Engineer: The target is bacterial homoserine kinase.

Target sequence: MLFLGERAGLIDFYFACTDAYAYDLAICLNAWCFEPDGSYNITKGAGMVAAYREHRALSAAEIAALPTLARGAALRFALTRLVDWLNVPPGALVRPKDPAEYIAKLRFHQRIAGPHELGVAA

Starting nanobody, numbered sequentially along the chain: EVQLVESGGGVVQPGGSLRLSCAASGFTSDGYDESWVRQAPGKGPEWVSIIIEKLGLIFYADSVKGRFTISRDNSKNTLYLQMNSLRPEDTALYYCATDDLRTDRKLSSSQGTLVTVSS

Backbone model:
């Protein structure tokens, strides 16, 4: 019983993780559900996930992956911002965005125990 | 130059309706993520509704769900927010924004239009 349900869920998660939609949801959580002071707003997170689920199924495997996807998104954004900062020519008119914002989000997602701390299944 | 210009704010009684408009110029905004954000006096910004174009999805904050409707008219390059059953707690400065969240790029945001819900 444990093998059948969990193995089916792991297989669904593996194929769903190649699906850009769950990763895009994780990007939206990082962009919209953190307050200016860097804290995560779990009520906003729950609302965003609930809205997603009204339009697309979010499997148990995808829910379990959200913290990992959110960490990956935060790392990618931080690295992209850092690379942009390091490659700005001297005297450039445009200031690059601060990598520290997404480093803080990455650290938050590394500390949480599971998707319930993002507001899923609250 | 990318610009967003909003209109449609004003004073309305509780239970009333308003429709906000946000016209984009200098770019075609229907390929990007579009949102309405509000800021009540003395509070931080709160997103109200978001269109995620690449996902084909629309999100609403719980506080406005069932009362507000976001929509877009591609022929006018304009974003709308239909606000029904307005409450005093909906009183805020409302502005629109256009982003490409996948590339971490903010394209533009408007200056805001005041909505006041009071007797």

Analyst: All the structures and binding effects here come from calculation, not from experiment.

Engineer: What does L101D do to the nanobody?

Analyst: It is predicted to diminish binding. The binder's Leu101 rests against the target's Ala31 and Trp32, and with aspartate there the model finds no reliable binding arrangement. A charged group is probably a poor partner for that nonpolar patch. The starting design remains the current lead.

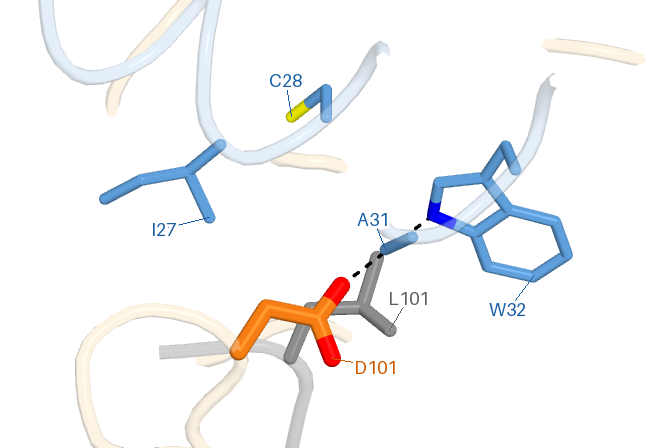
L101D is shown near target Ile27, Cys28, Ala31 and Trp32, with the old side chain gray, the new one orange and the target's residues blue. Dashes in these pictures mark polar contacts in a single prediction; the discussion ignores those that don't recur across predictions.

Engineer: How about G31L?

Analyst: The predicted effect is positive. The binder's Gly31 has no consistent contact, whereas leucine grazes target Asp24, and binder Leu57 gains packing against target Met48. So light a touch may not explain the gain, and leucine could also be restraining a loop that glycine leaves flexible. This mutant becomes the current lead.

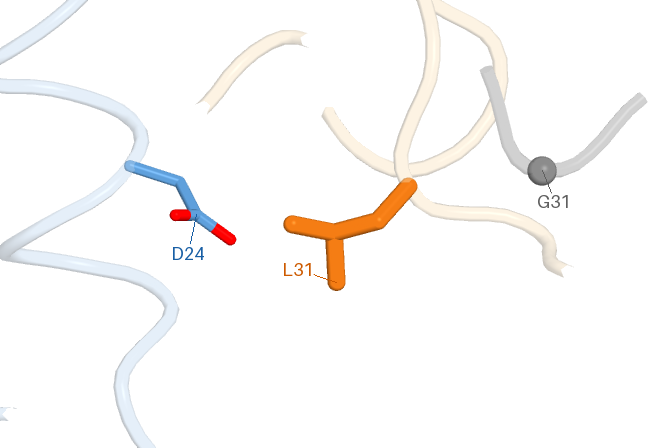
G31L is shown beside target Asp24, with the old binder laid onto the new pose.

Engineer: And K54N on top of that?

Analyst: That swap is expected to hurt. In the current lead, Lys54 lies against target Tyr21 and forms a salt bridge with Asp24. Asparagine trades both for a backbone hydrogen bond to target Arg56, and binder Leu57 loses target Met48. Lysine's reach and positive charge seem useful here, and it stays.

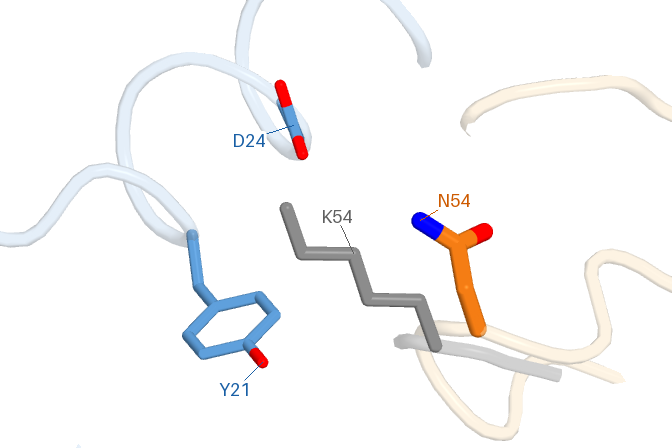
K54N is shown with target Tyr21 and Asp24.

Engineer: What happens with L55N?

Analyst: It is strongly disfavored by the calculation. The binder's Leu55 nestles among target Tyr21, Asp24 and Tyr52, while the mutant cannot be placed with confidence. A polar amide probably gains too little between those aromatic rings to repay the cost of shedding water. Leucine is kept.

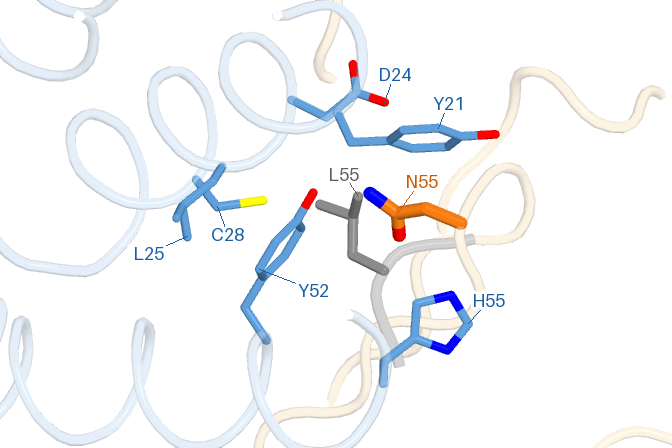
L55N is shown among target Tyr21, Asp24, Leu25, Cys28, Tyr52 and His55.

Engineer: How does K54F fare?

Analyst: This mutant is far less likely to bind, by the model. Phenylalanine might in principle pack against target Tyr21, but it cannot replace lysine's salt bridge to Asp24, and no dependable complex emerges. Both neutral replacements point to a role for the charge, and the rigid ring may add a problem of fit. The current lead stands.

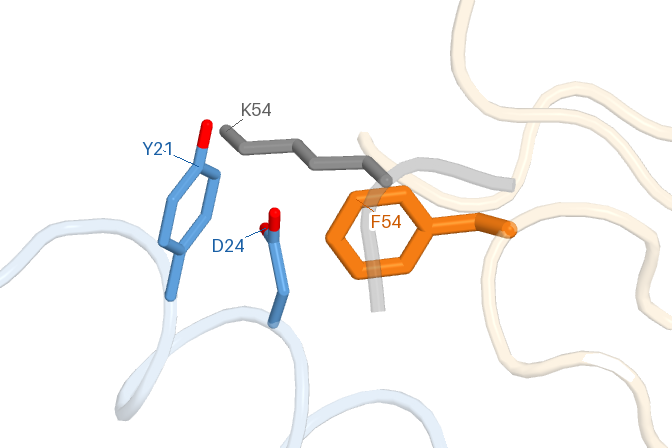
K54F is shown next to target Tyr21 and Asp24.

Engineer: What about L101Y?

Analyst: The predicted effect is negative. In the current lead, Leu101 contacts target Ile27. Tyrosine instead lies against target Asp24 and hydrogen-bonds to it, and binder Arg102 also gains packing there. Taken with L101D, this suggests that nonpolar contact is worth more at this position than an added polar group. Leu101 stays.

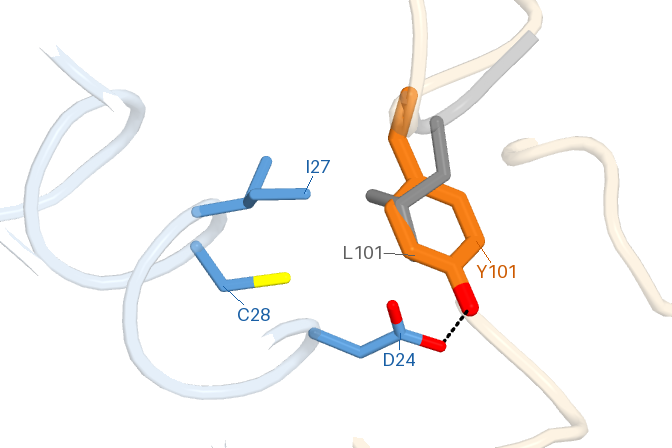
L101Y is shown with target Asp24, Ile27 and Cys28.

Engineer: And F59I?

Analyst: Predicted binding is essentially unchanged. The binder's Phe59 leans on target Met48, and isoleucine does the same, so this contact appears not to require an aromatic ring. The current lead keeps phenylalanine.

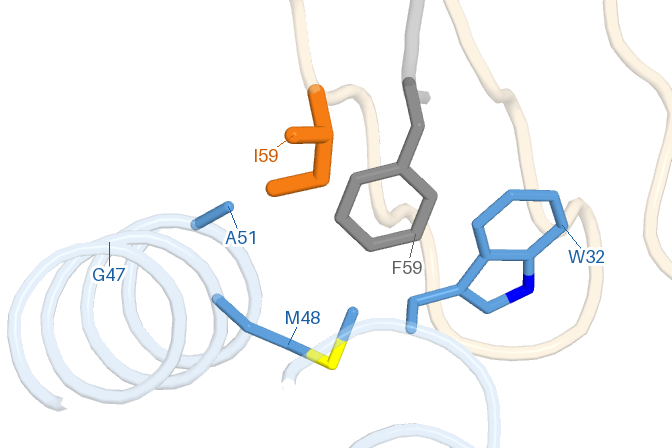
F59I is shown near target Trp32, Gly47, Met48 and Ala51.

Engineer: What does R102V do?

Analyst: It is expected neither to help nor to hurt. The binder's Arg102 makes a salt bridge with target Asp24 and touches Ile27, whereas valine has a backbone hydrogen bond to target Arg76. Perhaps that bond compensates, or perhaps this salt bridge adds little when binder Lys54 already pairs with the same aspartate. The swap is not carried forward.

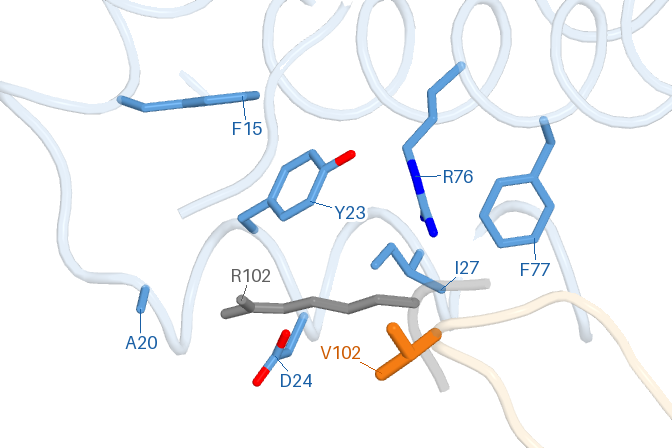
R102V is shown amid target residues including Asp24, Ile27, Arg76 and Phe77.

Engineer: How does E53D come out?

Analyst: It is favored by the calculation. The binder's Glu53 only brushes target His55, and the shorter aspartate has no lasting contact, while binder Phe59 gains packing against target Gly47. The local contacts do not explain the gain, though the nanobody may be seated a little differently. Asp53 joins Leu31 in the current lead.

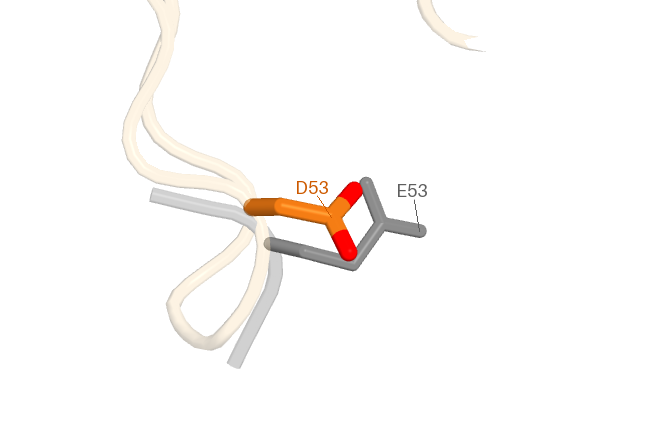
E53D is shown with no target residue close enough to be drawn.

Engineer: What about I52L?

Analyst: It is predicted to diminish binding sharply. The binder's Ile52 sits against target Cys28, and the leucine mutant yields no trustworthy placement. The two side chains have the same size and similar hydrophobicity, so shape is the likely issue, though the contacts do not show how. Ile52 is retained.

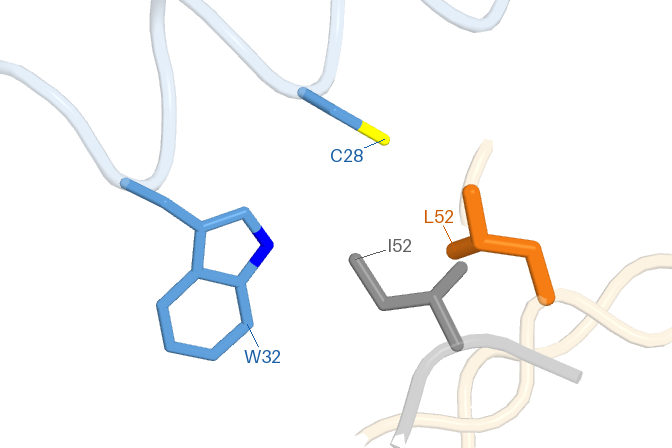
I52L is shown with target Cys28 and Trp32.

Engineer: And L55V?

Analyst: The predicted effect is strongly negative. In the current lead, Leu55 touches target Tyr21, Asp24, Leu25 and Tyr52. With valine, the model cannot settle on a complex. Valine is nonpolar but shorter, and it branches next to the backbone, so it probably cannot fill the same space. The swap is dropped.

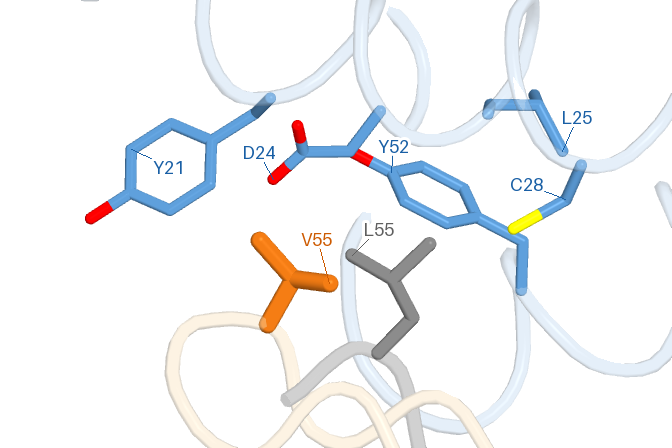
L55V is shown among target Tyr21, Asp24, Leu25, Cys28 and Tyr52.

Engineer: What does L55F do at the same position?

Analyst: That swap is expected to hurt a great deal. Phenylalanine keeps target Tyr21, Asp24 and Tyr52, reaches Cys28 and makes a backbone hydrogen bond to His55. However, it loses target Leu25, and binder Phe59 comes away from target Ala51. The larger ring may shift the surrounding interface. With polar, smaller and larger replacements all disfavored, this pocket seems closely matched to leucine, which stays.

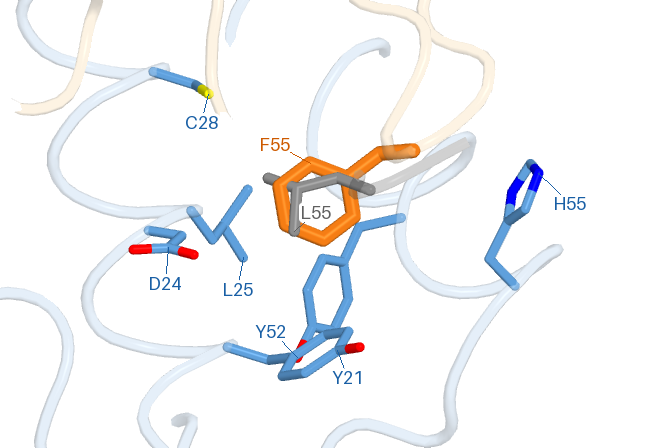
L55F is shown among target Tyr21, Asp24, Leu25, Cys28, Tyr52 and His55.

Engineer: How about D33L?

Analyst: It is predicted to boost binding greatly. The binder's Asp33 lies against target Trp32 and hydrogen-bonds to it, and leucine keeps only the packing. Binder Leu101 gains contact with target Ile27 and Ala31, while binder Asp104 exchanges its salt bridge to target Lys97 for packing against it. Burying a carboxylate beside the indole ring probably costs more than the hydrogen bond returns, whereas leucine extends a nonpolar surface. This mutant is now the current lead.

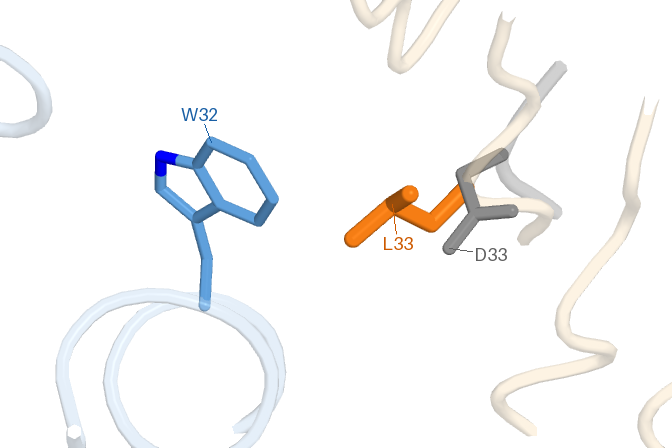
D33L is shown beside target Trp32.

Engineer: What happens with I50W?

Analyst: The calculation disfavors it heavily. The binder's Ile50 contacts target Trp32, and tryptophan reaches Met48 as well. But binder Leu33, Phe59 and Leu101 lose target Trp32, Ala51 and Ile27, respectively, and binder Asp30 comes near the like-charged target Asp24. Binder Asp104 regains its salt bridge to target Lys97, but the bulky ring seems to displace too many neighbors. Ile50 stays.

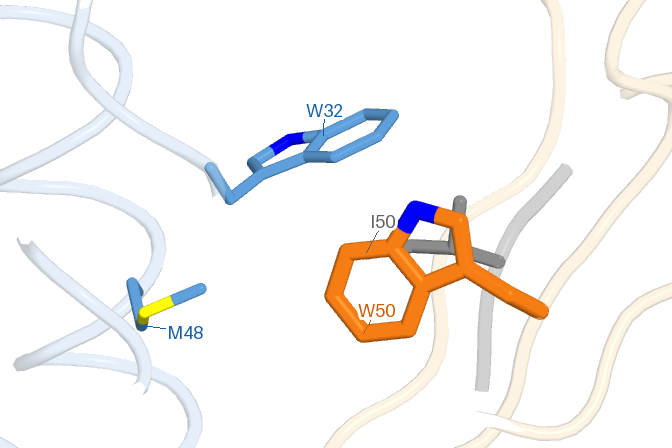
I50W is shown with target Trp32 and Met48.

Engineer: And D104S?

Analyst: By the model, this mutant is less likely to bind. The binder's Asp104 forms a salt bridge with target Arg81, touches Phe77 and Lys97, and makes a backbone hydrogen bond to Lys97. Serine keeps Phe77 and hydrogen-bonds to Arg81, but loses Lys97, and binder Arg102 loses its backbone bond to target Arg76. Binder Arg105 does gain a salt bridge to target Asp84, and binder Lys106 no longer crowds the positive Arg81, but these apparently do not make up the difference. Aspartate is kept.

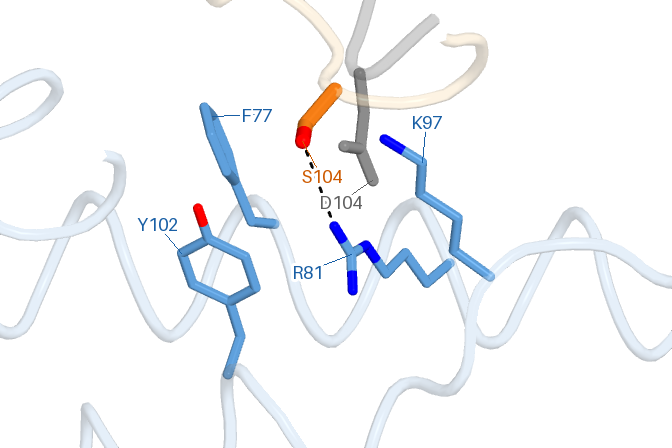
D104S is shown near the target's Phe77, Arg81, Lys97 and Tyr102.

Engineer: How does I52V fare?

Analyst: The predicted effect is about neutral. Valine meets target Cys28 just as isoleucine does, so the extra carbon seems dispensable. The current lead is unchanged.

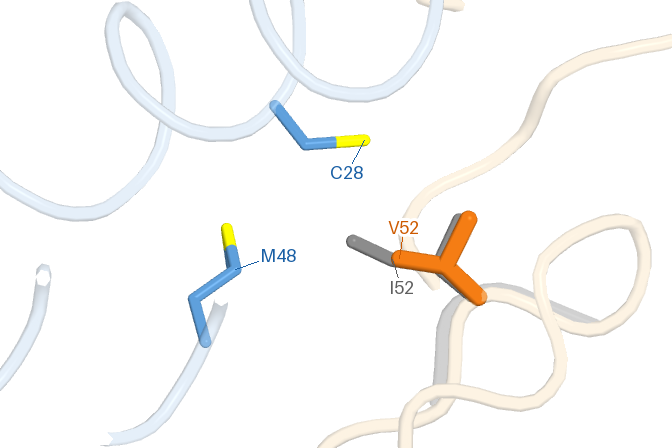
I52V is shown with target Cys28 and Met48.

Engineer: What about I52F?

Analyst: The calculation shows no real preference. Phenylalanine keeps target Cys28 and adds Trp32 and Met48, while binder Leu33 loses its contact with Trp32, so gain and loss may cancel. Since both valine and phenylalanine are tolerated, no simple rule of size or branching accounts for the I52L result. Isoleucine stays.

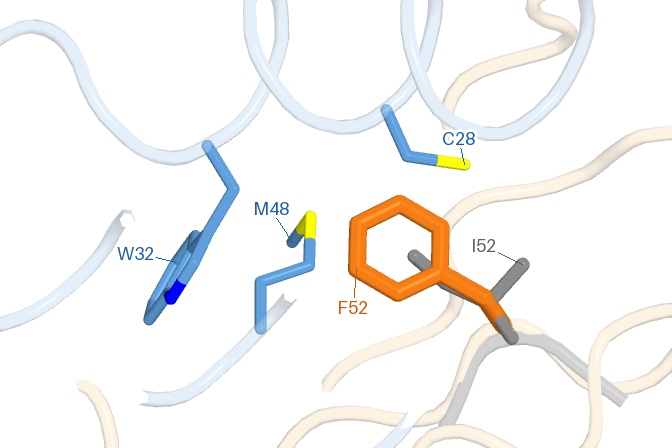
I52F is shown with target Cys28, Trp32 and Met48.

Engineer: And D104G?

Analyst: It is expected to hurt badly. Glycine makes only a backbone hydrogen bond to target Arg81, giving up aspartate's salt bridge and its contacts with Phe77 and Lys97. Elsewhere, binder Asp99 pairs with target Lys97, binder Arg105 settles against target Thr80 and Asp84, and binder Lys106 is no longer close to Arg81. Even so, the order of aspartate, then serine, then glycine suggests that both charge and side-chain packing count, and glycine may also loosen the loop. The swap is not kept.

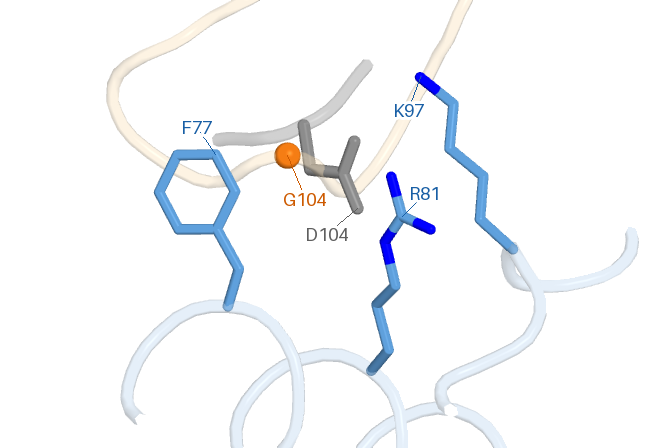
D104G is shown near target Phe77, Arg81 and Lys97.

Engineer: Which design ranks best overall?

Analyst: The one carrying G31L, D33L and E53D. By the model, it is far more likely to bind than the starting nanobody, and its interface is predicted with confidence.

Its sequence: EVQLVESGGGVVQPGGSLRLSCAASGFTSDLYLESWVRQAPGKGPEWVSIIIDKLGLIFYADSVKGRFTISRDNSKNTLYLQMNSLRPEDTALYYCATDDLRTDRKLSSSQGTLVTVSS

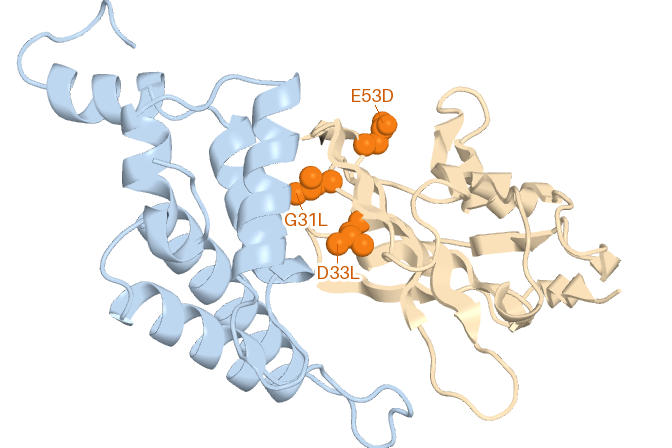
The whole final complex is shown with the target pale blue, the binder pale orange and the side chains that differ from the start as orange spheres.

Engineer: So what does this target want from a binder?

Analyst: The predictions favor a closely fitted nonpolar face against the target's helices. Binder Leu33, Trp47 and Ile50 gather around target Trp32, and binder Leu101 covers target Ile27 and Ala31. Binder Leu55 fills the space among target Tyr21, Asp24, Leu25 and Tyr52, with binder Leu57 and Phe59 over target Met48 and Ala51. There is some freedom, since binder position 59 accepts isoleucine and position 52 accepts valine or phenylalanine. At the fringe, leucine is favored over glycine at 31, and aspartate over glutamate at 53.

They also favor two charge pairs: binder Lys54 with target Asp24, and binder Asp104 with target Arg81. The charge on binder Arg102 appears replaceable.

On the binder, the predictions argue against aspartate at 33, aspartate or tyrosine at 101, tryptophan at 50, leucine at 52, changing the size or polarity of Leu55, and removing the charge at 54 or 104. A swap that adds contacts of its own can still diminish predicted binding when its neighbors lose theirs.